Engineer: The surface in question is a mostly helical face of an ACB domain-containing protein, with some adjoining loops, and a nanobody covers it.

The target sequence is MSLEQRFEDAAERVKTLTKRPTDLELLELYALFKQATVGDVNTGRPGMFDLKGKAKWDMWNNKKGTSKEEAMEAYIKLVDKLLEMYKDEEEEEE

The starting nanobody is QVQLQESGGGLEQPGGSLRLSCATSGVSSNFLEIGWYRQAPGKQRELVATFMIGDIKFYADFVEGRFTISRDNAKNTVYLQMNGLRPEDTAVYYCHAELWKRSESSSADYWGQGTQVTVSS

Predicted starting complex, target first:
């Protein structure tokens, strides 16, 4: 599969998470997705936001300088990590 | 064409409940976010609750478990159930969708016209 196909596949697979990621994990997924699809933050700072809205923009801004291809790889790795991590929590213990 | 139409706003007493609805059209399942923002008089627009990554719910801290976002894909409708309303929840509530536009190297934001929620003190 091409990198773009693997990225799109990861975006569908992450929807199958059986447990809710932490807010930080969600913000990281959002930021990598934006960096992968849009690139560096290219909007002026959104109007003054509450803490959550600012956290979203700040997390994306922190990815500045990461190529779209690098962001796609990082997104795929994060999705794979989250799917395995929550699967292990449910299936561990023998 | 993307269209977002809110309804369900109104006047409530503190501690009361309201359910907001957002009828969507032209919104596929390929959104980055779909949910609710609000803007109180003299304040900036702020996130209330949104779906991220398809079905994952993301809430502002001030919600404190009082509001629940949900959606019915068969009806193309997103809901905000608001319980324990407080006077500080008074605002115009906007339905919002952020859609991925790969070919333009951007996302696009779409907003409804808003529905007024007023909680009397």
């Amino acid at each position: 599969m091409s990198l773009e196909q693997r990225f799109e596949d990861a975006a569908e697979r992450v929807k199958t998470l059986t447990k809710r990621p932490t807010d930080l994990e969600l913000l990281e997924l959002y930021a990598l997705f934006k960096q992968a699809t849009v690139g560096d933050v290219n909007t002026g700072r959104p109007g003054m936001f509450d803490l959550k809205g600012k956290a979203k923009w700040d997390m994306w801004n922190n990815k500045k300088g990461t190529s779209k291809e690098e962001a796609m790889e990082a997104y795929i790795k994060l999705v794979d990590k989250l799917l395995e991590m929550y699967k292990d929590e449910e299936e561990e213990e023998e | 064409q993307v269209q977002l139409q809110e309804s369900g706003g109104g006047l409530e007493q503190p501690g009361g409940s309201l359910r907001l609805s957002c009828a969507t059209s032209g919104v596929s399942s390929n959104f980055l976010e779909i949910g609710w923002y609000r803007q109180a008089p003299g304040k900036q627009r702020e996130l209330v609750a949104t779906f991220m990554i398809g079905d994952i719910k993301f809430y502002a801290d001030f919600v404190e478990g009082r509001f629940t976002i949900s959606r019915d894909n068969a009806k193309n409708t997103v809901y905000l159930q608001m319980n324990g309303l407080r006077p500080e929840d008074t605002a115009v509530y906007y339905c919002h969708a952020e859609l991925w536009k790969r070919s333009e190297s951007s996302s696009a934001d779409y907003w409804g016209q808003g529905t007024q929620v007023t909680v009397s003190s």

Analyst: That face mixes hydrophobic side chains with charged ones. All structures and binding effects here are computed estimates, untested by experiment. Numbering runs sequentially along each chain, with no antibody scheme.

Engineer: What does the binder edit Ser107Glu, in CDR3, do?

Analyst: Predicted binding is essentially unchanged. Serine hydrogen-bonds to target Lys34, whereas glutamate only grazes Lys34 and Val38, forming no salt bridge despite its charge. The parent sequence, meaning the best design so far, stays.

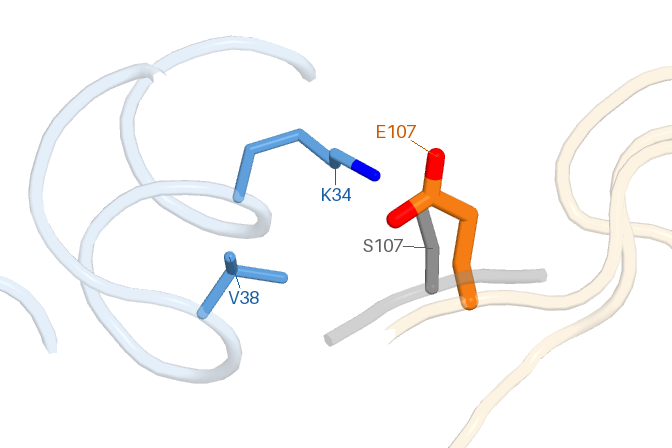
Ser107Glu beside target Lys34 and Val38, with the old side chain gray, the new one orange and target residues blue. Throughout, dashed lines are the polar contacts of just the one model drawn; some don't hold up in repeat predictions, and the text doesn't count them.

Engineer: And Met52Leu and Phe58Ile in CDR2, with Ser105Leu in CDR3?

Analyst: They give a large predicted loss. In the parent sequence, Met52 rests on target Tyr30, Phe58 lies against target Asp23, Leu27 and Lys52, and Ser105 is peripheral. The variant cannot be placed reliably, so no single edit can be blamed.

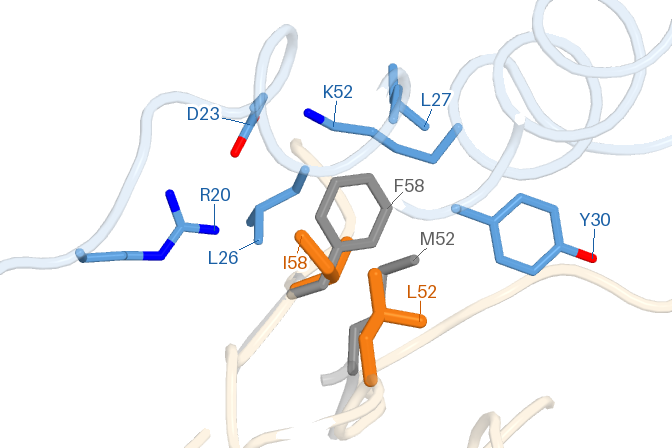
Phe58Ile and Met52Leu, overlaid on the earlier design's pose, near target Asp23, Leu27, Tyr30 and Lys52.

Engineer: What about Glu33Trp in CDR1?

Analyst: It is predicted to bind far more weakly. Glutamate forms a salt bridge with target Lys56, and with tryptophan no dependable pose emerges. Lost charge pairing and added bulk are both plausible causes.

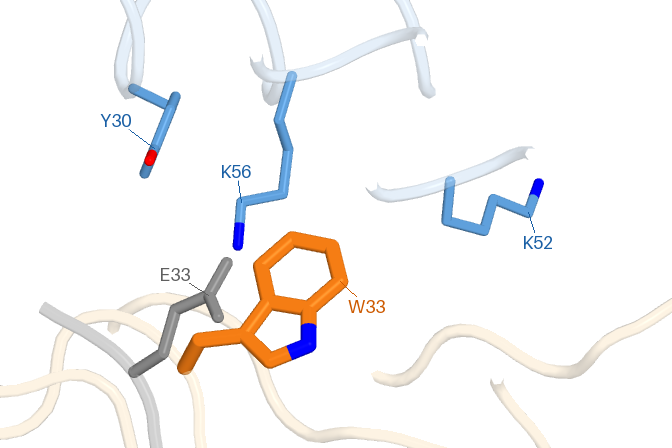
Glu33Trp with target Tyr30, Lys52 and Lys56.

Engineer: How does Trp100Thr in CDR3 fare?

Analyst: It ranks lower. Tryptophan spans target Phe7, Glu8, Phe33 and Thr37, while threonine reaches only Phe33 and Thr37. This patch seems to need a larger side chain.

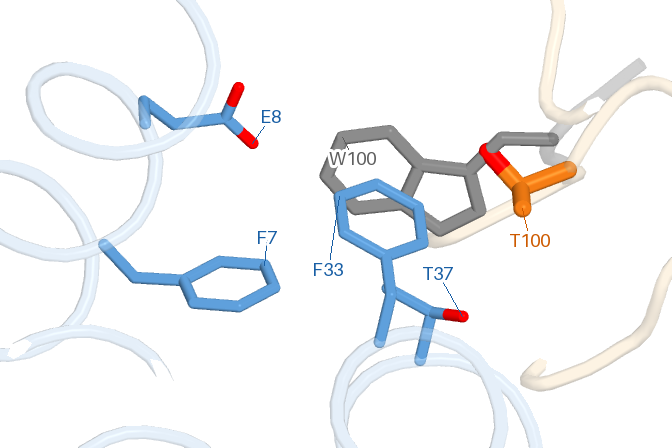
Trp100Thr with target Phe7, Glu8, Phe33 and Thr37.

Engineer: And Ile56Phe in CDR2?

Analyst: That is a predicted gain, and it enters the parent sequence. Isoleucine touches target Pro21 and Leu26. Phenylalanine keeps those and extends to Leu17 and Arg20, so its ring probably covers this loop's nonpolar surface more fully.

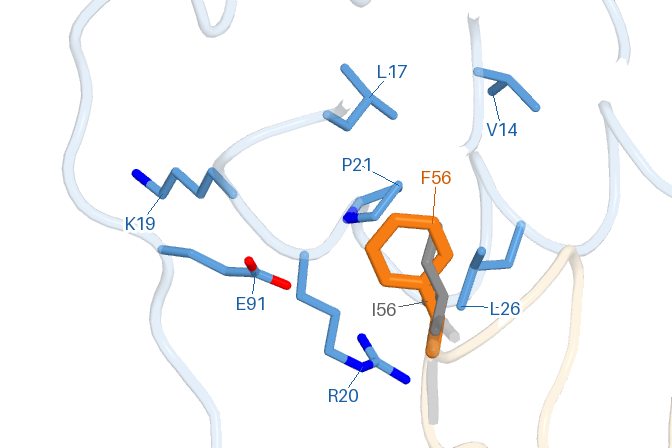
Ile56Phe among target Leu17, Arg20, Pro21 and Leu26.

Engineer: What happens with Glu33Phe, Tyr59Val and Ser106Tyr together?

Analyst: The combination is expected to hurt. Binder Phe33 leans on target Tyr30 and Lys56 but cannot keep the salt bridge, while positions 59 and 106 remain marginal. Binder Glu98 picks up a bridge to Lys56, yet the design still falls behind. Losing Glu33 is the likeliest cause, though this trial doesn't isolate it.

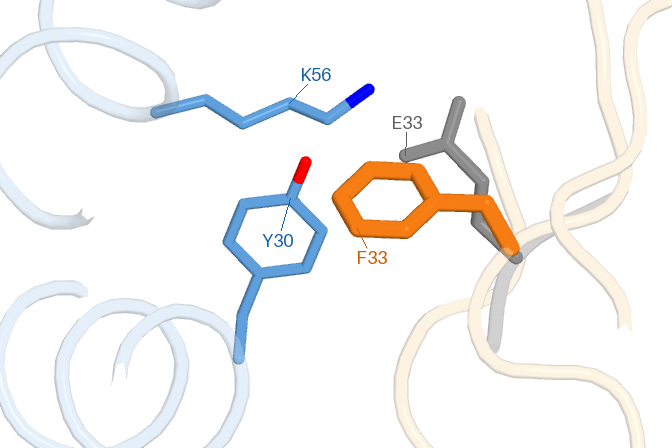
Glu33Phe with target Tyr30 and Lys56.

Engineer: What of Asn30Ile in CDR1, Lys57Thr in CDR2 and Trp100Tyr?

Analyst: Together they are predicted to boost binding, and all are carried forward. Asparagine only brushes target Glu12, whereas isoleucine settles against Glu8, Ala11, Glu12 and Phe33. Tyrosine covers tryptophan's patch and adds a hydrogen bond to target Glu8. Position 57 keeps its backbone bond to target Arg20, and binder Ser29 gains a hydrogen bond to Glu12. The credit belongs to the set.

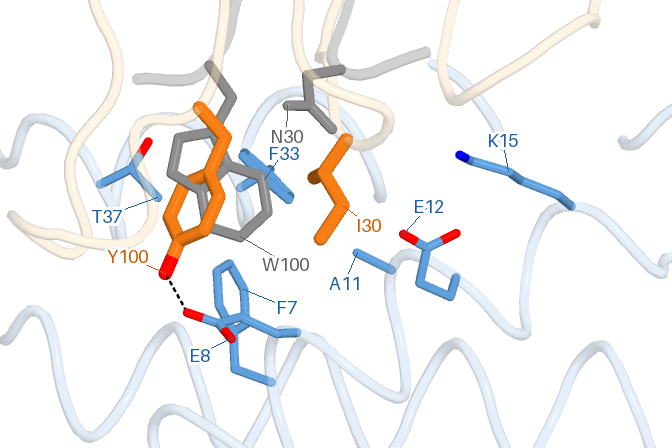
Trp100Tyr and Asn30Ile with target Phe7, Glu8, Ala11, Glu12, Phe33 and Thr37.

Engineer: Does Leu32Ile in CDR1 matter?

Analyst: It ranks about level, so leucine stays. Both isomers contact target Tyr30 and Phe33. Isoleucine gives up Lys34, and binder Ser29 loses its hydrogen bonds, but new packing by binder Met52 and Ile53 may compensate.

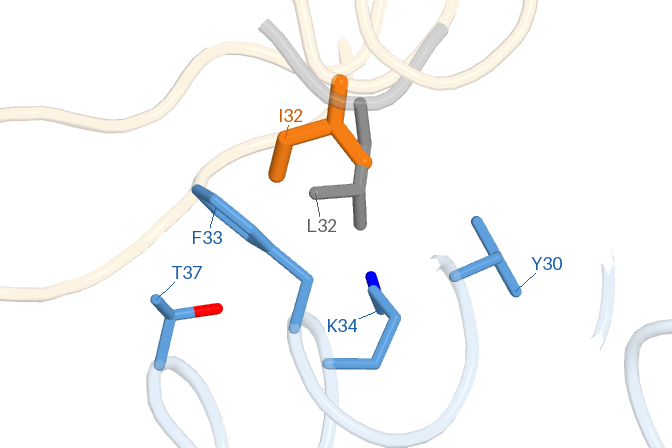
Leu32Ile with target Tyr30, Phe33 and Lys34.

Engineer: And Ser105Gly?

Analyst: No real change is predicted, and it isn't kept. Serine and glycine both just skim the target around Glu4 and Thr37, so there seems to be little to lose.

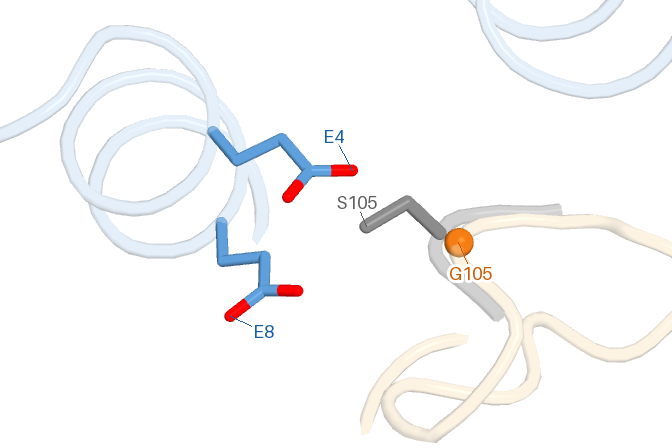
Ser105Gly near target Glu4 and Glu8.

Engineer: What does Ile53Leu in CDR2 do?

Analyst: It is predicted to diminish binding. Isoleucine nestles among target Val14, Leu26 and Leu29, while leucine retains only Leu29. Binder Ser29 also loses its bonds to target Glu12 and Lys15. The side chains are the same size, so the position of the branch probably matters.

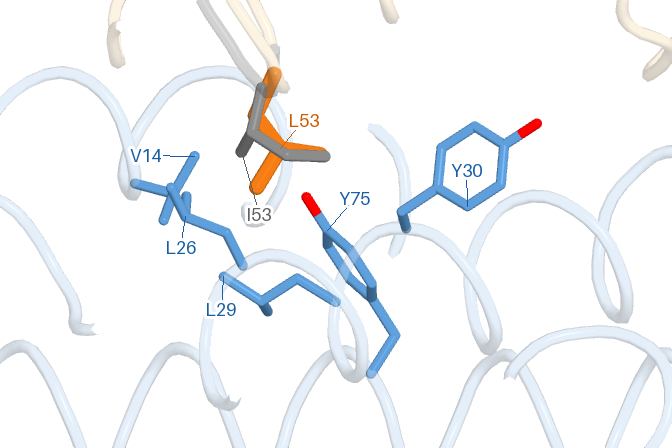
Ile53Leu among target Val14, Leu26 and Leu29.

Engineer: How about Leu32Phe with Tyr100Trp?

Analyst: The pair ranks lower. Each packs against the same target residues as before, but tryptophan lacks tyrosine's hydrogen bond to target Glu8, and binder Ser29 again loses its bonds. Extra bulk may shift CDR1, though either edit could be responsible.

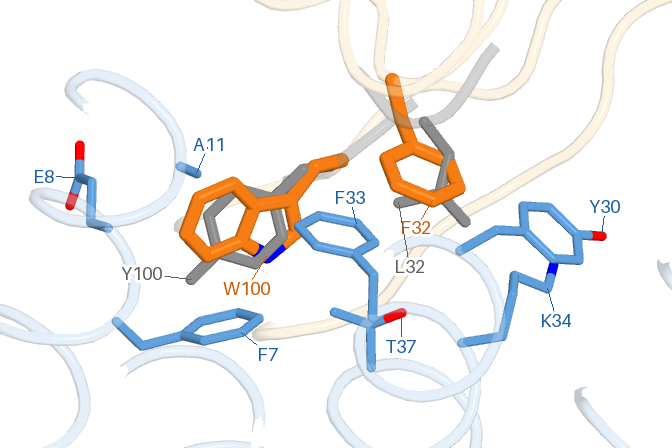
Tyr100Trp and Leu32Phe with target Glu8, Tyr30, Phe33, Lys34 and Thr37.

Engineer: And Ser29Asn, Leu32Ile and Phe56Asp?

Analyst: This variant is predicted to bind much more weakly. Asn29 keeps the backbone bond to target Lys15 but loses the bond to Glu12. Asp56 gives up target Leu17 and Pro21 and puts a charge beside Leu26. Since Leu32Ile alone is neutral, suspicion falls on the other edits, especially the aspartate.

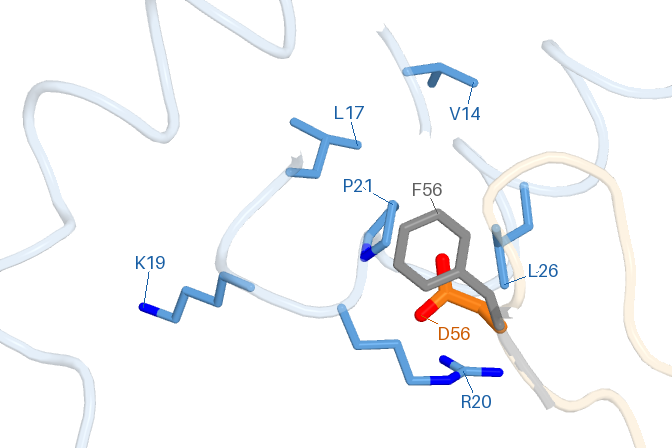
Phe56Asp with target Leu17, Arg20, Pro21 and Leu26.

Engineer: What about Ser107Val?

Analyst: It is expected to help, and it joins the parent sequence. By now serine hydrogen-bonds with target Thr37, whereas valine packs against Thr37 and Phe33. Nonpolar contact apparently suits this spot, even though binder Asp109 loses a salt bridge to target Lys34.

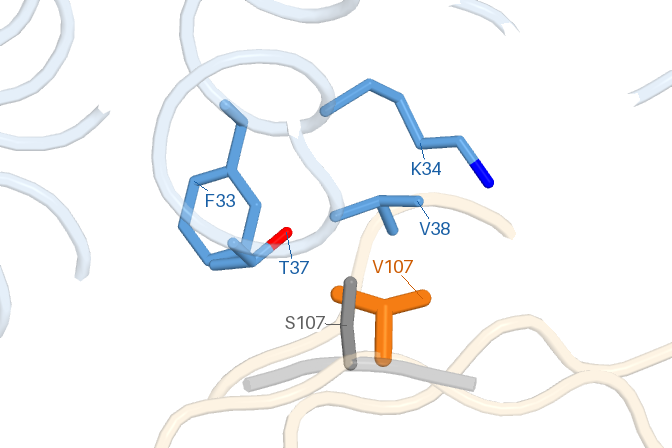
Ser107Val with target Phe33, Lys34, Thr37 and Val38.

Engineer: How does Met52Leu do alone?

Analyst: Predicted binding holds steady, and methionine stays. Leucine keeps the contact with target Tyr30 and adds Leu26. That tolerance suggests the earlier loss involved Phe58Ile or Ser105Leu, although the parent sequence has changed since.

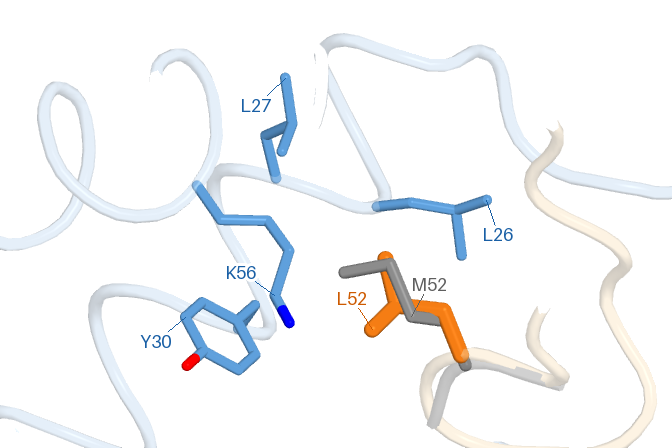
Met52Leu with target Leu26, Leu27 and Tyr30.

Engineer: And Glu98Asp in CDR3?

Analyst: The result is a predicted loss. Both acids form a salt bridge with target Lys34, but only glutamate also packs against and hydrogen-bonds to target Tyr30. Aspartate, a methylene shorter, seems unable to reach both.

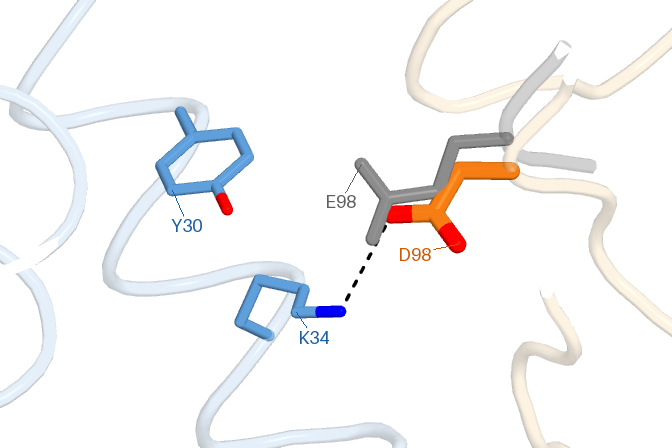
Glu98Asp with target Tyr30 and Lys34.

Engineer: What about Tyr59Gln with Ser105Lys?

Analyst: This variant is predicted to bind more tightly, and both edits are kept. Position 59 hardly meets target Lys52 either way. Position 105 trades a hydrogen bond to target Glu4 for a salt bridge with Glu8. A positive charge beside this acidic helix is the plausible explanation, but the edits aren't separated.

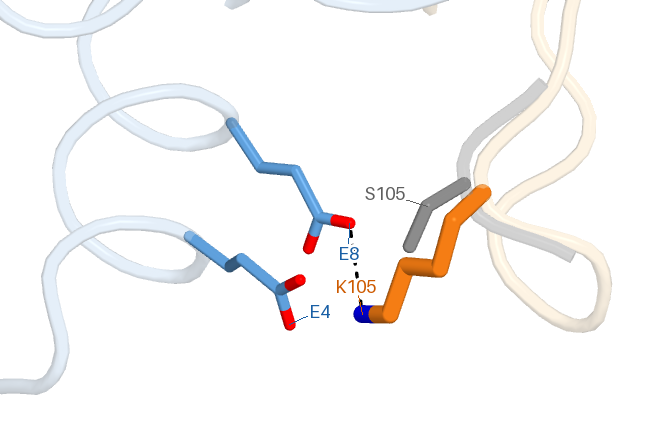
Ser105Lys with target Glu4 and Glu8.

Engineer: Which design comes out best overall?

Analyst: That last one, which ranks far above the start and has a confidently predicted interface. It carries Asn30Ile, Ile56Phe, Lys57Thr, Tyr59Gln, Trp100Tyr, Ser105Lys and Ser107Val.

Its sequence is QVQLQESGGGLEQPGGSLRLSCATSGVSSIFLEIGWYRQAPGKQRELVATFMIGDFTFQADFVEGRFTISRDNAKNTVYLQMNGLRPEDTAVYYCHAELYKRSEKSVADYWGQGTQVTVSS

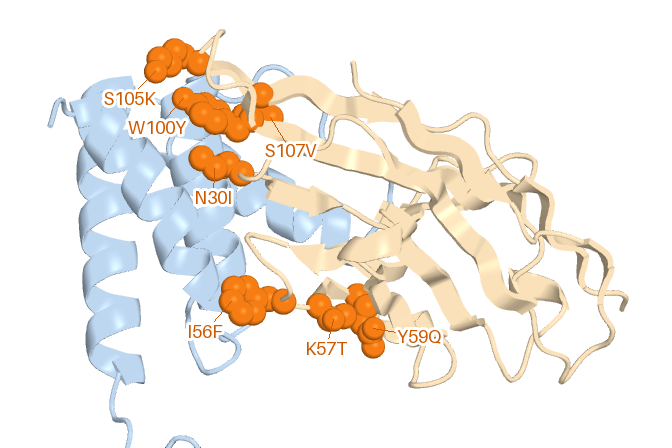
The final complex, with the target pale blue, the binder pale orange and side chains that differ from the start as orange spheres.

Engineer: So what does this target want from a binder?

Analyst: The predictions favor well-fitted hydrophobic side chains flanked by complementary charges. In CDR2, that means Ile53 against target Val14, Leu26 and Leu29, Phe56 at the loop around target Pro21, and probably Phe58 over target Leu27. Around target Phe33, they favor valine at binder position 107, leucine or isoleucine at 32, and an aromatic at 100, with Tyr100 and Ile30 supported as part of a set.

Among charges, they favor binder Glu33 facing target Lys56, Glu98 reaching target Tyr30 and Lys34, and probably Lys105 joining Arg102 at target Glu8. They disfavor shortening binder residues 98 or 100, moving the branch at 53, placing an aromatic at 33 and, less certainly, putting an acid at 56.